Biochemist: How does a nanobody hold a patch made largely of loops, where acidic side chains that prefer water lie among greasy ones? The target is NGG1p interacting factor NIF3, from Gammaproteobacteria.

Target sequence: MFKLIYYVPESHLESTKQAIFAAGAGGIGNYEQCAWQVKGIGQFKPVKGADPCLGQLDQLEQLEEWRVETIVPEAQAKQVVQALQTSHPYEEPAFEFIQMVDVQY

Starting nanobody: QLQLVESGGGLVQAGGSLRLSCTASGSTFAMGWFRQGPGKEREFVASIYVFTGSTYYADSVKGRFTISRDNAKNTLYLQMNSLKSEDTAVYYCAAGLDYFSTPEKYHWGKGTRVTVSS

Modelled complex:
Amino acid sequence: MFKLIYYVPESHLESTKQAIFAAGAGGIGNYEQCAWQVKGIGQFKPVKGADPCLGQLDQLEQLEEWRVETIVPEAQAKQVVQALQTSHPYEEPAFEFIQMVDVQY
Amino acid sequence: QLQLVESGGGLVQAGGSLRLSCTASGSTFAMGWFRQGPGKEREFVASIYVFTGSTYYADSVKGRFTISRDNAKNTLYLQMNSLKSEDTAVYYCAAGLDYFSTPEKYHWGKGTRVTVSS
């Protein structure tokens, strides 16, 4: 079981969630569309060696974006990534998978 | 496919003004203007980041040109004041879809011609 974390502008927050849920994200037992989200400020500063999109080196850029977290069965991870990429406004969306560990009590 | 449609080019006397427009068919991360004068390479003029509002200008146009965007109309503008004969060029609208897009991935309009007469 993976935890998926991705970042998206507000304009595509709901559409990306619906796309990844349809691809198999967010199922926990008899619950579906399970996710968590937080609005935040992303930032980056291109430095020597970067080629920023229509921008300039050494300028700090900040933008509002949402971080979304959900769970993904390992068997559906590839199709969930494809659904995220297709629905996301960016050509190279930022995302990561984290391996979840079962803890017995 | 993203489409970019420019308008507003024309003939103007030195010292005059023009306003260029560019309408995008979809979402963009950054938009900007480039120009190509006779016998010259295409050069950067100005850009704007859609979500931050940060603007950048070439030194040759700073203080004379103003880039802006109407988010509701998905339209980029270039207000060109105090025009000089060296501003004569075809002006191209350009867009990138994310902050790591390289020039090879920019989307381009067909261009609009600006001629500044003395």
């Amino acid at each position: 079981m993976f935890k998926l974390i991705y970042y998206v502008p507000e304009s595509h927050l709901e559409s990306t969630k619906q796309a990844i849920f349809a691809a198999g994200a967010g199922g926990i037992g008899n619950y579906e569309q399970c996710a968590w989200q937080v609005k935040g400020i992303g930032q980056f500063k291109p430095v020597k060696g970067a080629d920023p999109c229509l921008g300039q080196l050494d300028q700090l850029e900040q933008l509002e974006e949402w971080r979304v977290e959900t769970i993904v069965p390992e068997a559906q991870a590839k199709q969930v990534v494809q659904a995220l990429q297709t629905s996301h406004p960016y050509e190279e969306p930022a995302f990561e998978f984290i391996q979840m560990v079962d803890v017995q009590y | 496919q993203l489409q970019l449609v420019e308008s507003g080019g024309g003939l103007v006397q030195a010292g005059g003004s023009l306003r260029l427009s560019c309408t995008a068919s979809g979402s963009t991360f950054a938009m900007g203007w480039f120009r190509q004068g006779p016998g010259k390479e295409r050069e950067f003029v100005a850009s704007i980041y859609v979500f931050t509002g940060s603007t950048y200008y070439a030194d040759s146009v700073k203080g004379r040109f103003t880039i802006s965007r109407d988010n509701a109309k998905n339209t980029l503008y270039l207000q060109m004041n105090s025009l000089k004969s060296e501003d004569t060029a075809v002006y191209y609208c350009a867009a990138g879809l994310d902050y790591f897009s390289t020039p090879e991935k920019y989307h381009w309009g067909k261009g609009t011609r600006v001629t500044v007469s003395s």

Structural biologist: Every structure and binding effect here is computed, not measured. Numbering runs sequentially along each chain, without an antibody scheme. At the start, binder Ala30, Phe34, Ser47, Tyr49 and Tyr106 surround target Leu54, while binder Phe29 lies against target Phe44 and Tyr90. Binder Ser54 and Tyr56 hydrogen-bond to target Glu61. Each design is compared with the best so far, the template.

Biochemist: Take Phe100Asp. The binder's phenylalanine only grazes target Cys53. Which binds more strongly, design or template?

Structural biologist: The template, by prediction. No reliable pose emerges for the design, so the cause is uncertain, though an added negative charge may be unwelcome near this acidic surface.

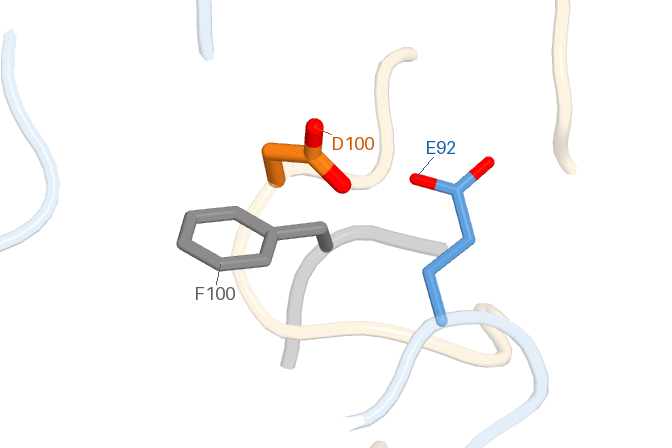
Phe100Asp beside target Glu92, with the old side chain gray, the new one orange and target residues blue. Here and below, any dashes link polar atoms that lie close in one sampled model; the text goes by what most predictions agree on, which may be fewer bonds.

Biochemist: Binder Ala95 lightly touches target Leu54. Does Ala95Tyr reduce affinity?

Structural biologist: Yes, predicted affinity drops. The binder's placement is uncertain, but perhaps a tyrosine ring is too large for the already crowded space around that leucine.

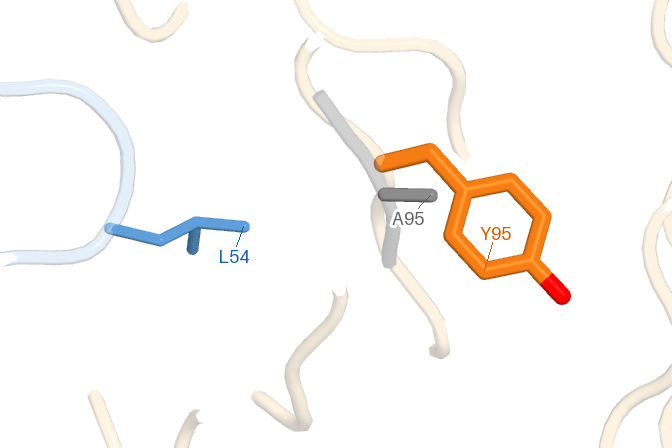
Ala95Tyr with target Leu54.

Biochemist: Now Phe51Ile, Asp98Ser and Tyr99Trp. Binder Phe51 rests on target Pro9 and Tyr90. Binder Asp98 also meets that tyrosine and hydrogen-bonds to the backbone of target Glu91 and Glu92. Binder Tyr99 touches target Phe44 and pairs backbones with Cys53. Does binding rise?

Structural biologist: No, it is predicted to fall. With three changes and no dependable pose, the loss cannot be assigned to any one.

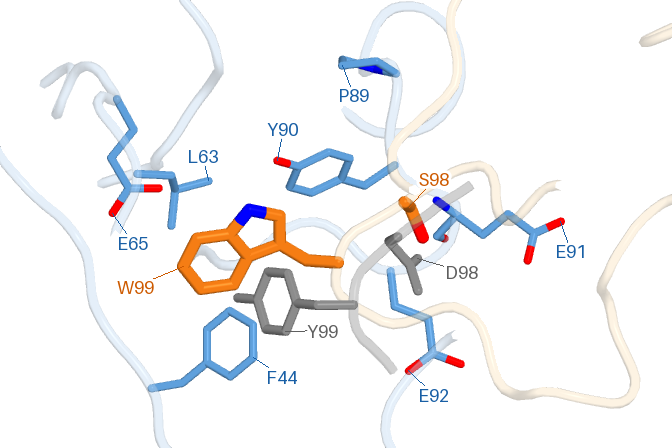
Tyr99Trp and Asp98Ser laid onto the template's pose, near target Phe44, Tyr90, Glu91 and Glu92.

Biochemist: Phe51Tyr and Tyr99Ala alter two of those same rings, the ones against target Pro9, Tyr90 and Phe44. Do they hurt binding?

Structural biologist: No, they help greatly in the prediction, and this becomes the template. Binder Tyr51 keeps the old contacts and adds target Leu63, while binder Thr52 gains target Gln62. Binder Ala99 still touches target Phe44 and bonds to the Cys53 backbone, which suggests its ring was dispensable. Either change, or both, could account for the gain.

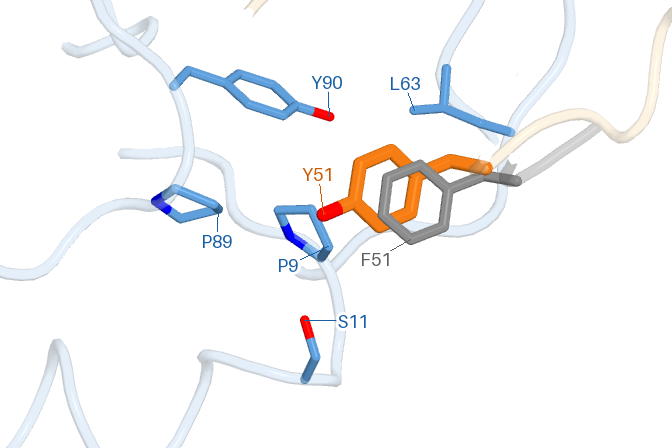
Phe51Tyr among target Pro9, Ser11, Leu63, Pro89 and Tyr90.

Biochemist: Would Phe29Leu, Tyr56His and Pro103Ser strengthen the grip? Binder Phe29 meets target Phe44 and Tyr90. Binder Tyr56 lies along target Gly55, Gln56 and Gln59 and bonds to Glu61, and binder Pro103 brushes target Asp51.

Structural biologist: No, the modelled grip is far weaker, with no settled pose. Shrinking two well-packed aromatics plausibly costs contact, although the proline could matter too.

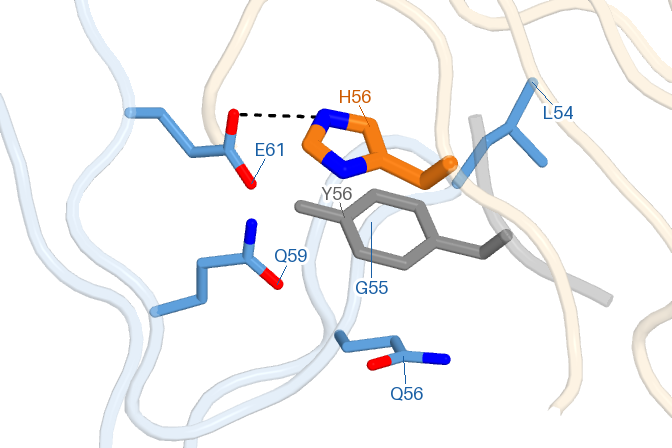
Tyr56His with target Gly55, Gln56, Gln59 and Glu61.

Biochemist: Consider Tyr51Phe, Leu97His and Tyr106Phe. Binder Tyr51 contacts target Pro9, Leu63 and Tyr90, and binder Leu97 leans on target Glu91. Binder Tyr106 covers target Cys53 and Leu54, bonding to the latter's backbone. Improvement or regression?

Structural biologist: A large predicted regression, without a trustworthy pose. Both tyrosines lose their hydroxyls, so lost hydrogen bonding is a candidate, but its effect cannot be separated from the histidine's.

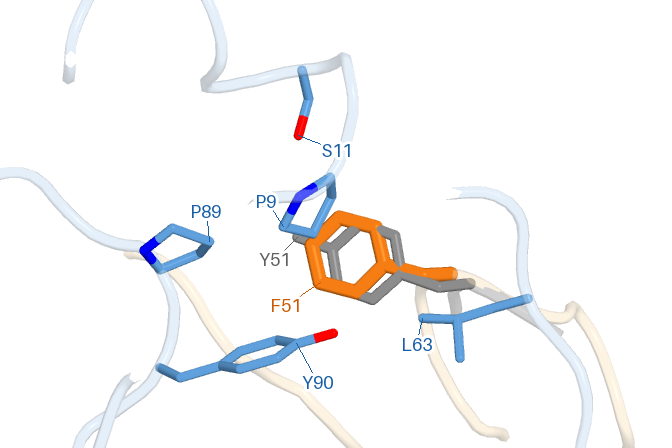
Tyr51Phe with target Pro9, Ser11, Leu63 and Tyr90.

Biochemist: Tyr51Gly removes that same ring, while Lys105Arg changes the binder's salt-bridge partner for target Glu92. How does the pair rank against the template?

Structural biologist: The template is predicted to bind far more strongly. The design cannot be placed with confidence. Since arginine keeps the charge and glycine gives up all side-chain packing, I suspect the glycine more.

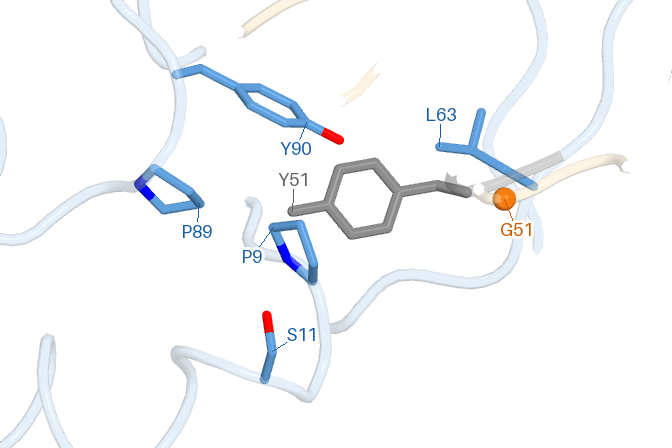
Tyr51Gly near target Pro9, Leu63 and Tyr90.

Biochemist: Do Ser27Arg, Gly32Leu and Pro103His reduce affinity? The old residues only skim the target: serine at His12 and Pro89, glycine at Leu54, proline at Asp51.

Structural biologist: Yes, computed affinity falls sharply, and no clear pose remains. All three add bulk, so light contact may not mean spare room.

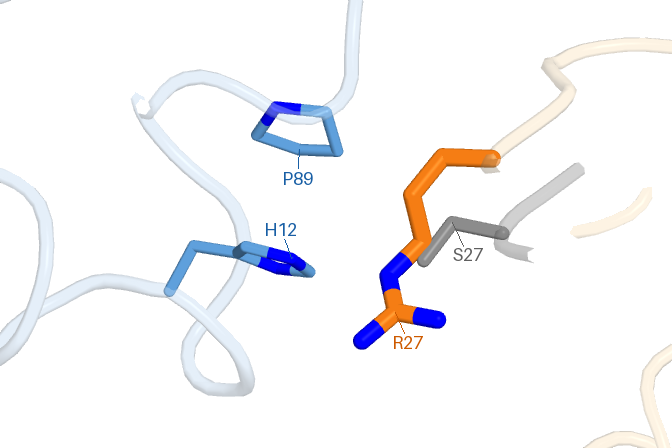
Ser27Arg with target His12 and Pro89.

Biochemist: Take Phe100Asp on the present template, where the ring still grazes target Cys53. Does binding rise?

Structural biologist: No, predicted binding falls steeply. Binder Asp100 sits near target Glu92, and binder Tyr49 loses its packing against target Cys53 and Leu54 and its bond to the Cys53 backbone. Charge repulsion and those losses probably outweigh new contacts, such as binder Phe34 with target Pro52.

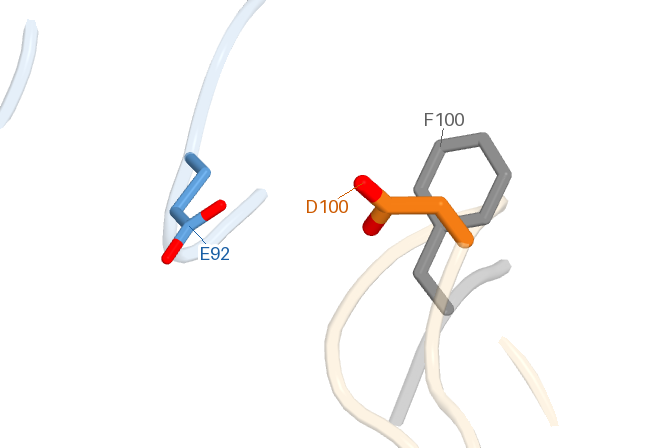
Phe100Asp with target Glu92.

Biochemist: Do Ala94Ser and Pro103Tyr hurt binding? The old residues make glancing contact with target Leu54 and Asp51, respectively.

Structural biologist: Yes, they are predicted to hurt. Binder Ser94 stays peripheral, while binder Tyr103, Phe34 and Tyr106 gain interactions with target Cys53. But binder Tyr49 again lets go of target Cys53 and Leu54, which may be a poor trade.

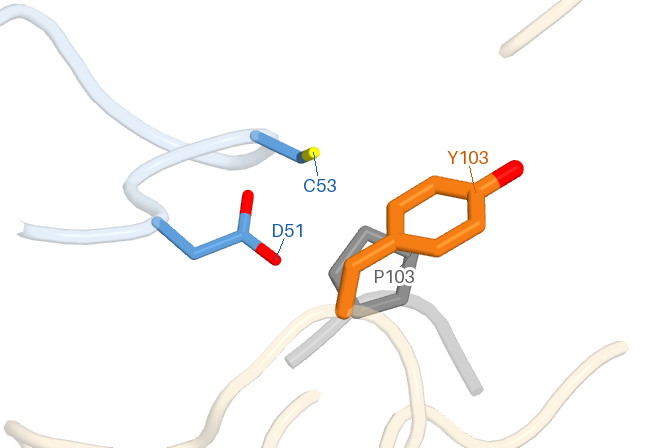
Pro103Tyr beside target Asp51 and Cys53.

Biochemist: Would Tyr51Met with Pro103Asn tighten the grip? They replace the ring on target Pro9, Leu63 and Tyr90, and the proline bordering target Asp51.

Structural biologist: No, the expected grip is much weaker, and the pose is unresolved. Flexible methionine may substitute poorly for a flat ring, or losing proline may loosen the binder's loop.

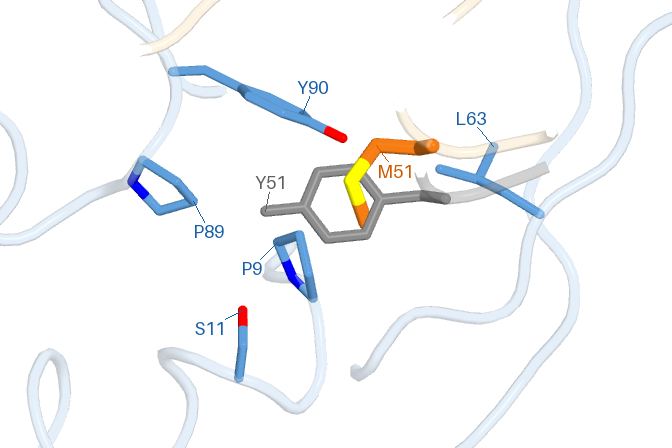
Tyr51Met among target Pro9, Leu63 and Tyr90.

Biochemist: Now Ser27Gly, Thr52Gly and Phe100Asp. Binder Thr52 bonds to target Glu61 and touches Gln62. The serine skims target His12 and Pro89, and the phenylalanine target Cys53. Improvement or regression?

Structural biologist: A predicted improvement, and the new template. Both glycines make little contact, but binder Asp100 now packs against target Asp51 and bonds to its backbone, despite their like charges. Binder Tyr51 trades target Leu63 and Tyr90 for a hydrogen bond to Ser11 and a backbone pairing with Glu64. Binder Phe29 picks up target Leu63, while binder Tyr49 loses target Leu54. Since Phe100Asp alone fares badly, one or both glycines probably let the loops settle differently.

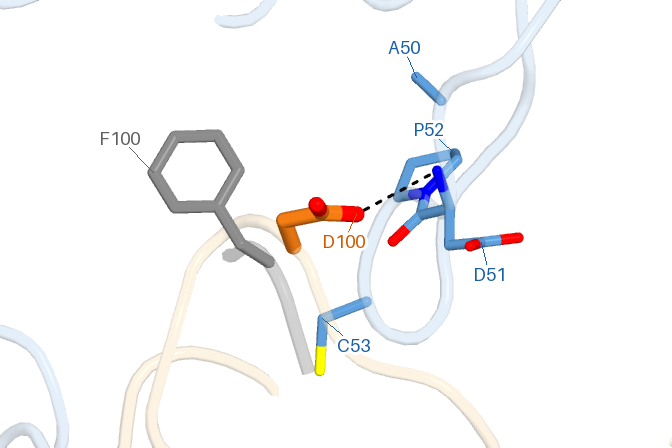
Phe100Asp with target Ala50, Asp51, Pro52 and Cys53.

Biochemist: Binder Tyr51 now engages target Pro9, Ser11 and Glu64. Which binds more strongly, Tyr51Gly alone or the template?

Structural biologist: The template, by a wide predicted margin, and the design has no convincing pose. Glycine can still make backbone bonds, so the side chain's packing and hydrogen bonding, or its restraint on the loop, likely matter.

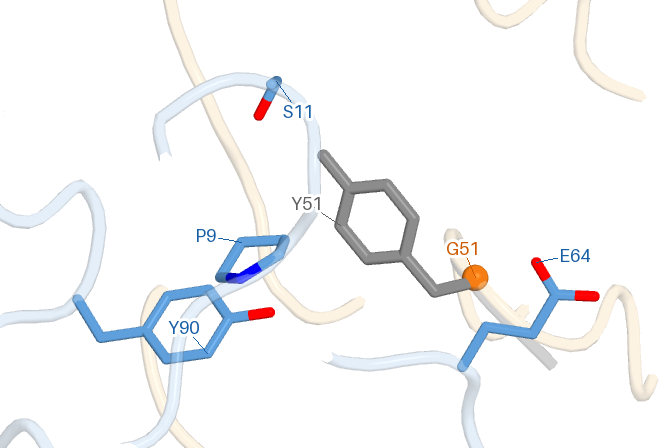
Tyr51Gly laid onto the template's pose, with target Pro9, Ser11, Glu64 and Tyr90.

Biochemist: Do Asp98Ala and Asp100Met reduce affinity? Binder Asp98 lies against target Glu91 and Glu92, and binder Asp100 against target Asp51, each bonding to backbone beside like charges.

Structural biologist: Yes, modelled affinity drops greatly, leaving no reliable pose. Neither new side chain can replace those hydrogen bonds, which may cost more than removing the repulsion saves.

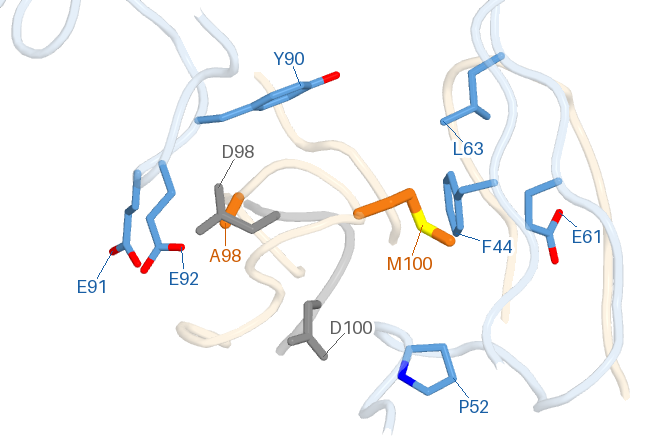
Asp98Ala and Asp100Met laid onto the template's pose, with target Phe44, Pro52, Tyr90, Glu91 and Glu92.

Biochemist: Binder Ser54 bonds to target Glu61, while binder Ser101 pairs backbones with target Asp51 and touches Cys53. Does binding rise after Ser54Thr and Ser101Ile?

Structural biologist: No, it falls a long way in the prediction, and the pose shifts. Binder Thr54 hardly reaches target Glu61, and binder Ile101 meets target Pro46 instead. Binder Tyr49 and Tyr51 lose their hydrogen bonds to the target. Branched side chains may fit badly where the serines sat.

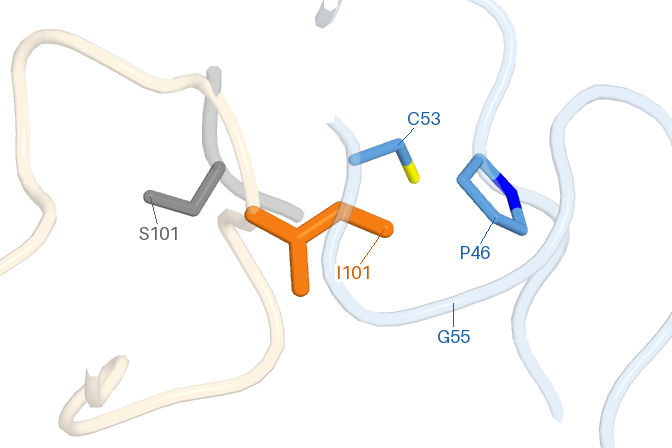
Ser101Ile with the old binder laid onto the new pose, near target Pro46, Cys53 and Gly55.

Biochemist: Do Phe29Val and Ser101Ala hurt binding? The phenylalanine spans target Phe44, Leu63 and Tyr90, and the serine adjoins target Asp51 and Cys53.

Structural biologist: Yes, predicted binding suffers badly, with no well-defined pose. Valine probably cannot span that hydrophobic patch, though the serine change may contribute.

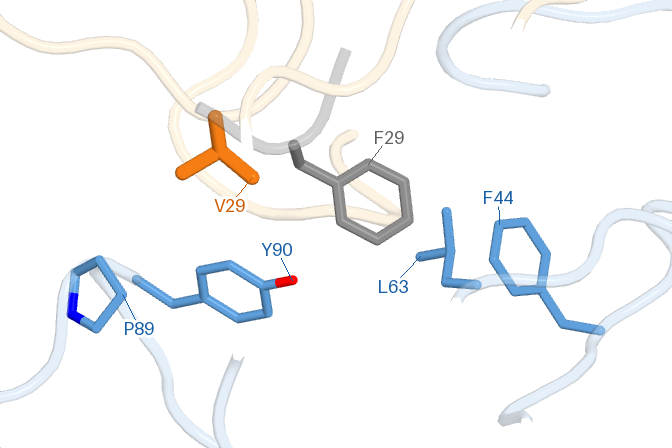
Phe29Val among target Phe44, Leu63, Pro89 and Tyr90.

Biochemist: Would Asp98Ser alone strengthen the grip? The aspartate bonds to the backbone of target Glu91 and Glu92, close to their negative charges.

Structural biologist: Yes, it strengthens predicted binding and is carried forward. Binder Ser98 only brushes target Cys53, Glu91 and Glu92, while binder Leu97 gains a backbone pairing with target Glu91. Relieving the repulsion probably lets the backbones meet. The same change appeared in an earlier losing trio, so a group's outcome need not apply to each member.

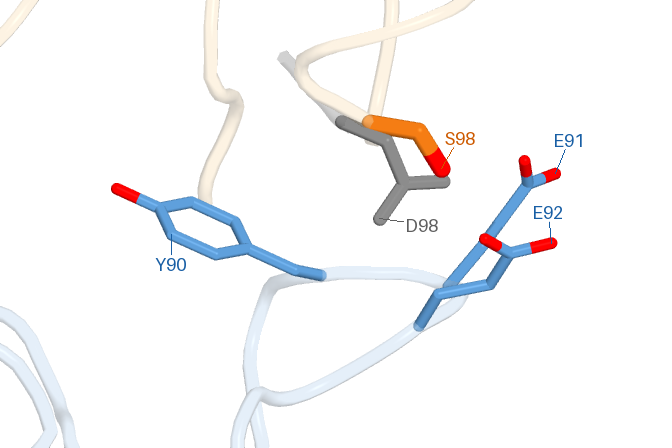
Asp98Ser beside target Tyr90, Glu91 and Glu92.

Biochemist: Which design is best overall?

Structural biologist: That one, carrying Ser27Gly, Phe51Tyr, Thr52Gly, Asp98Ser, Tyr99Ala and Phe100Asp. It is predicted to bind far better than the start, with moderate confidence in the interface.

Final sequence: QLQLVESGGGLVQAGGSLRLSCTASGGTFAMGWFRQGPGKEREFVASIYVYGGSTYYADSVKGRFTISRDNAKNTLYLQMNSLKSEDTAVYYCAAGLSADSTPEKYHWGKGTRVTVSS

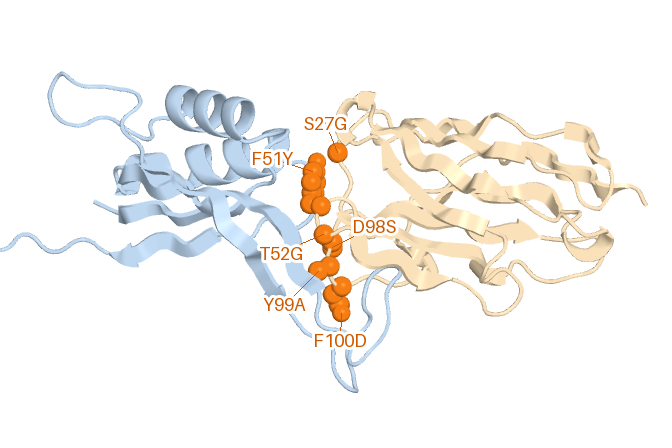
The whole final complex, with the target pale blue, the binder pale orange and side chains that differ from the start as orange spheres.

Biochemist: So what does this target want from a binder?

Structural biologist: The predictions favor aromatic packing combined with hydrogen bonds to the target's backbone. Binder Tyr51, at target Pro9, Ser11 and Glu64, has the most direct support. Binder Phe29 on the hydrophobic patch, Ser54 and Tyr56 at target Glu61, and Tyr106 at target Leu54 also look worth keeping, though they change only in groups. Binder Ala30, Phe34 and Ser47 around that leucine, and binder Tyr49 at target Cys53, are supported by contacts alone.

Along binder positions 97 to 101, the predictions favor backbone pairing with target Glu91, Cys53 and Asp51, with neutral serine at 98 and small residues at 99 and 101. Binder Asp100 is favored only in company with the glycines at 27 and 52. They argue against stripping the ring from binder position 51, adding bulk around target Leu54, and placing acidic side chains beside target Glu91 and Glu92.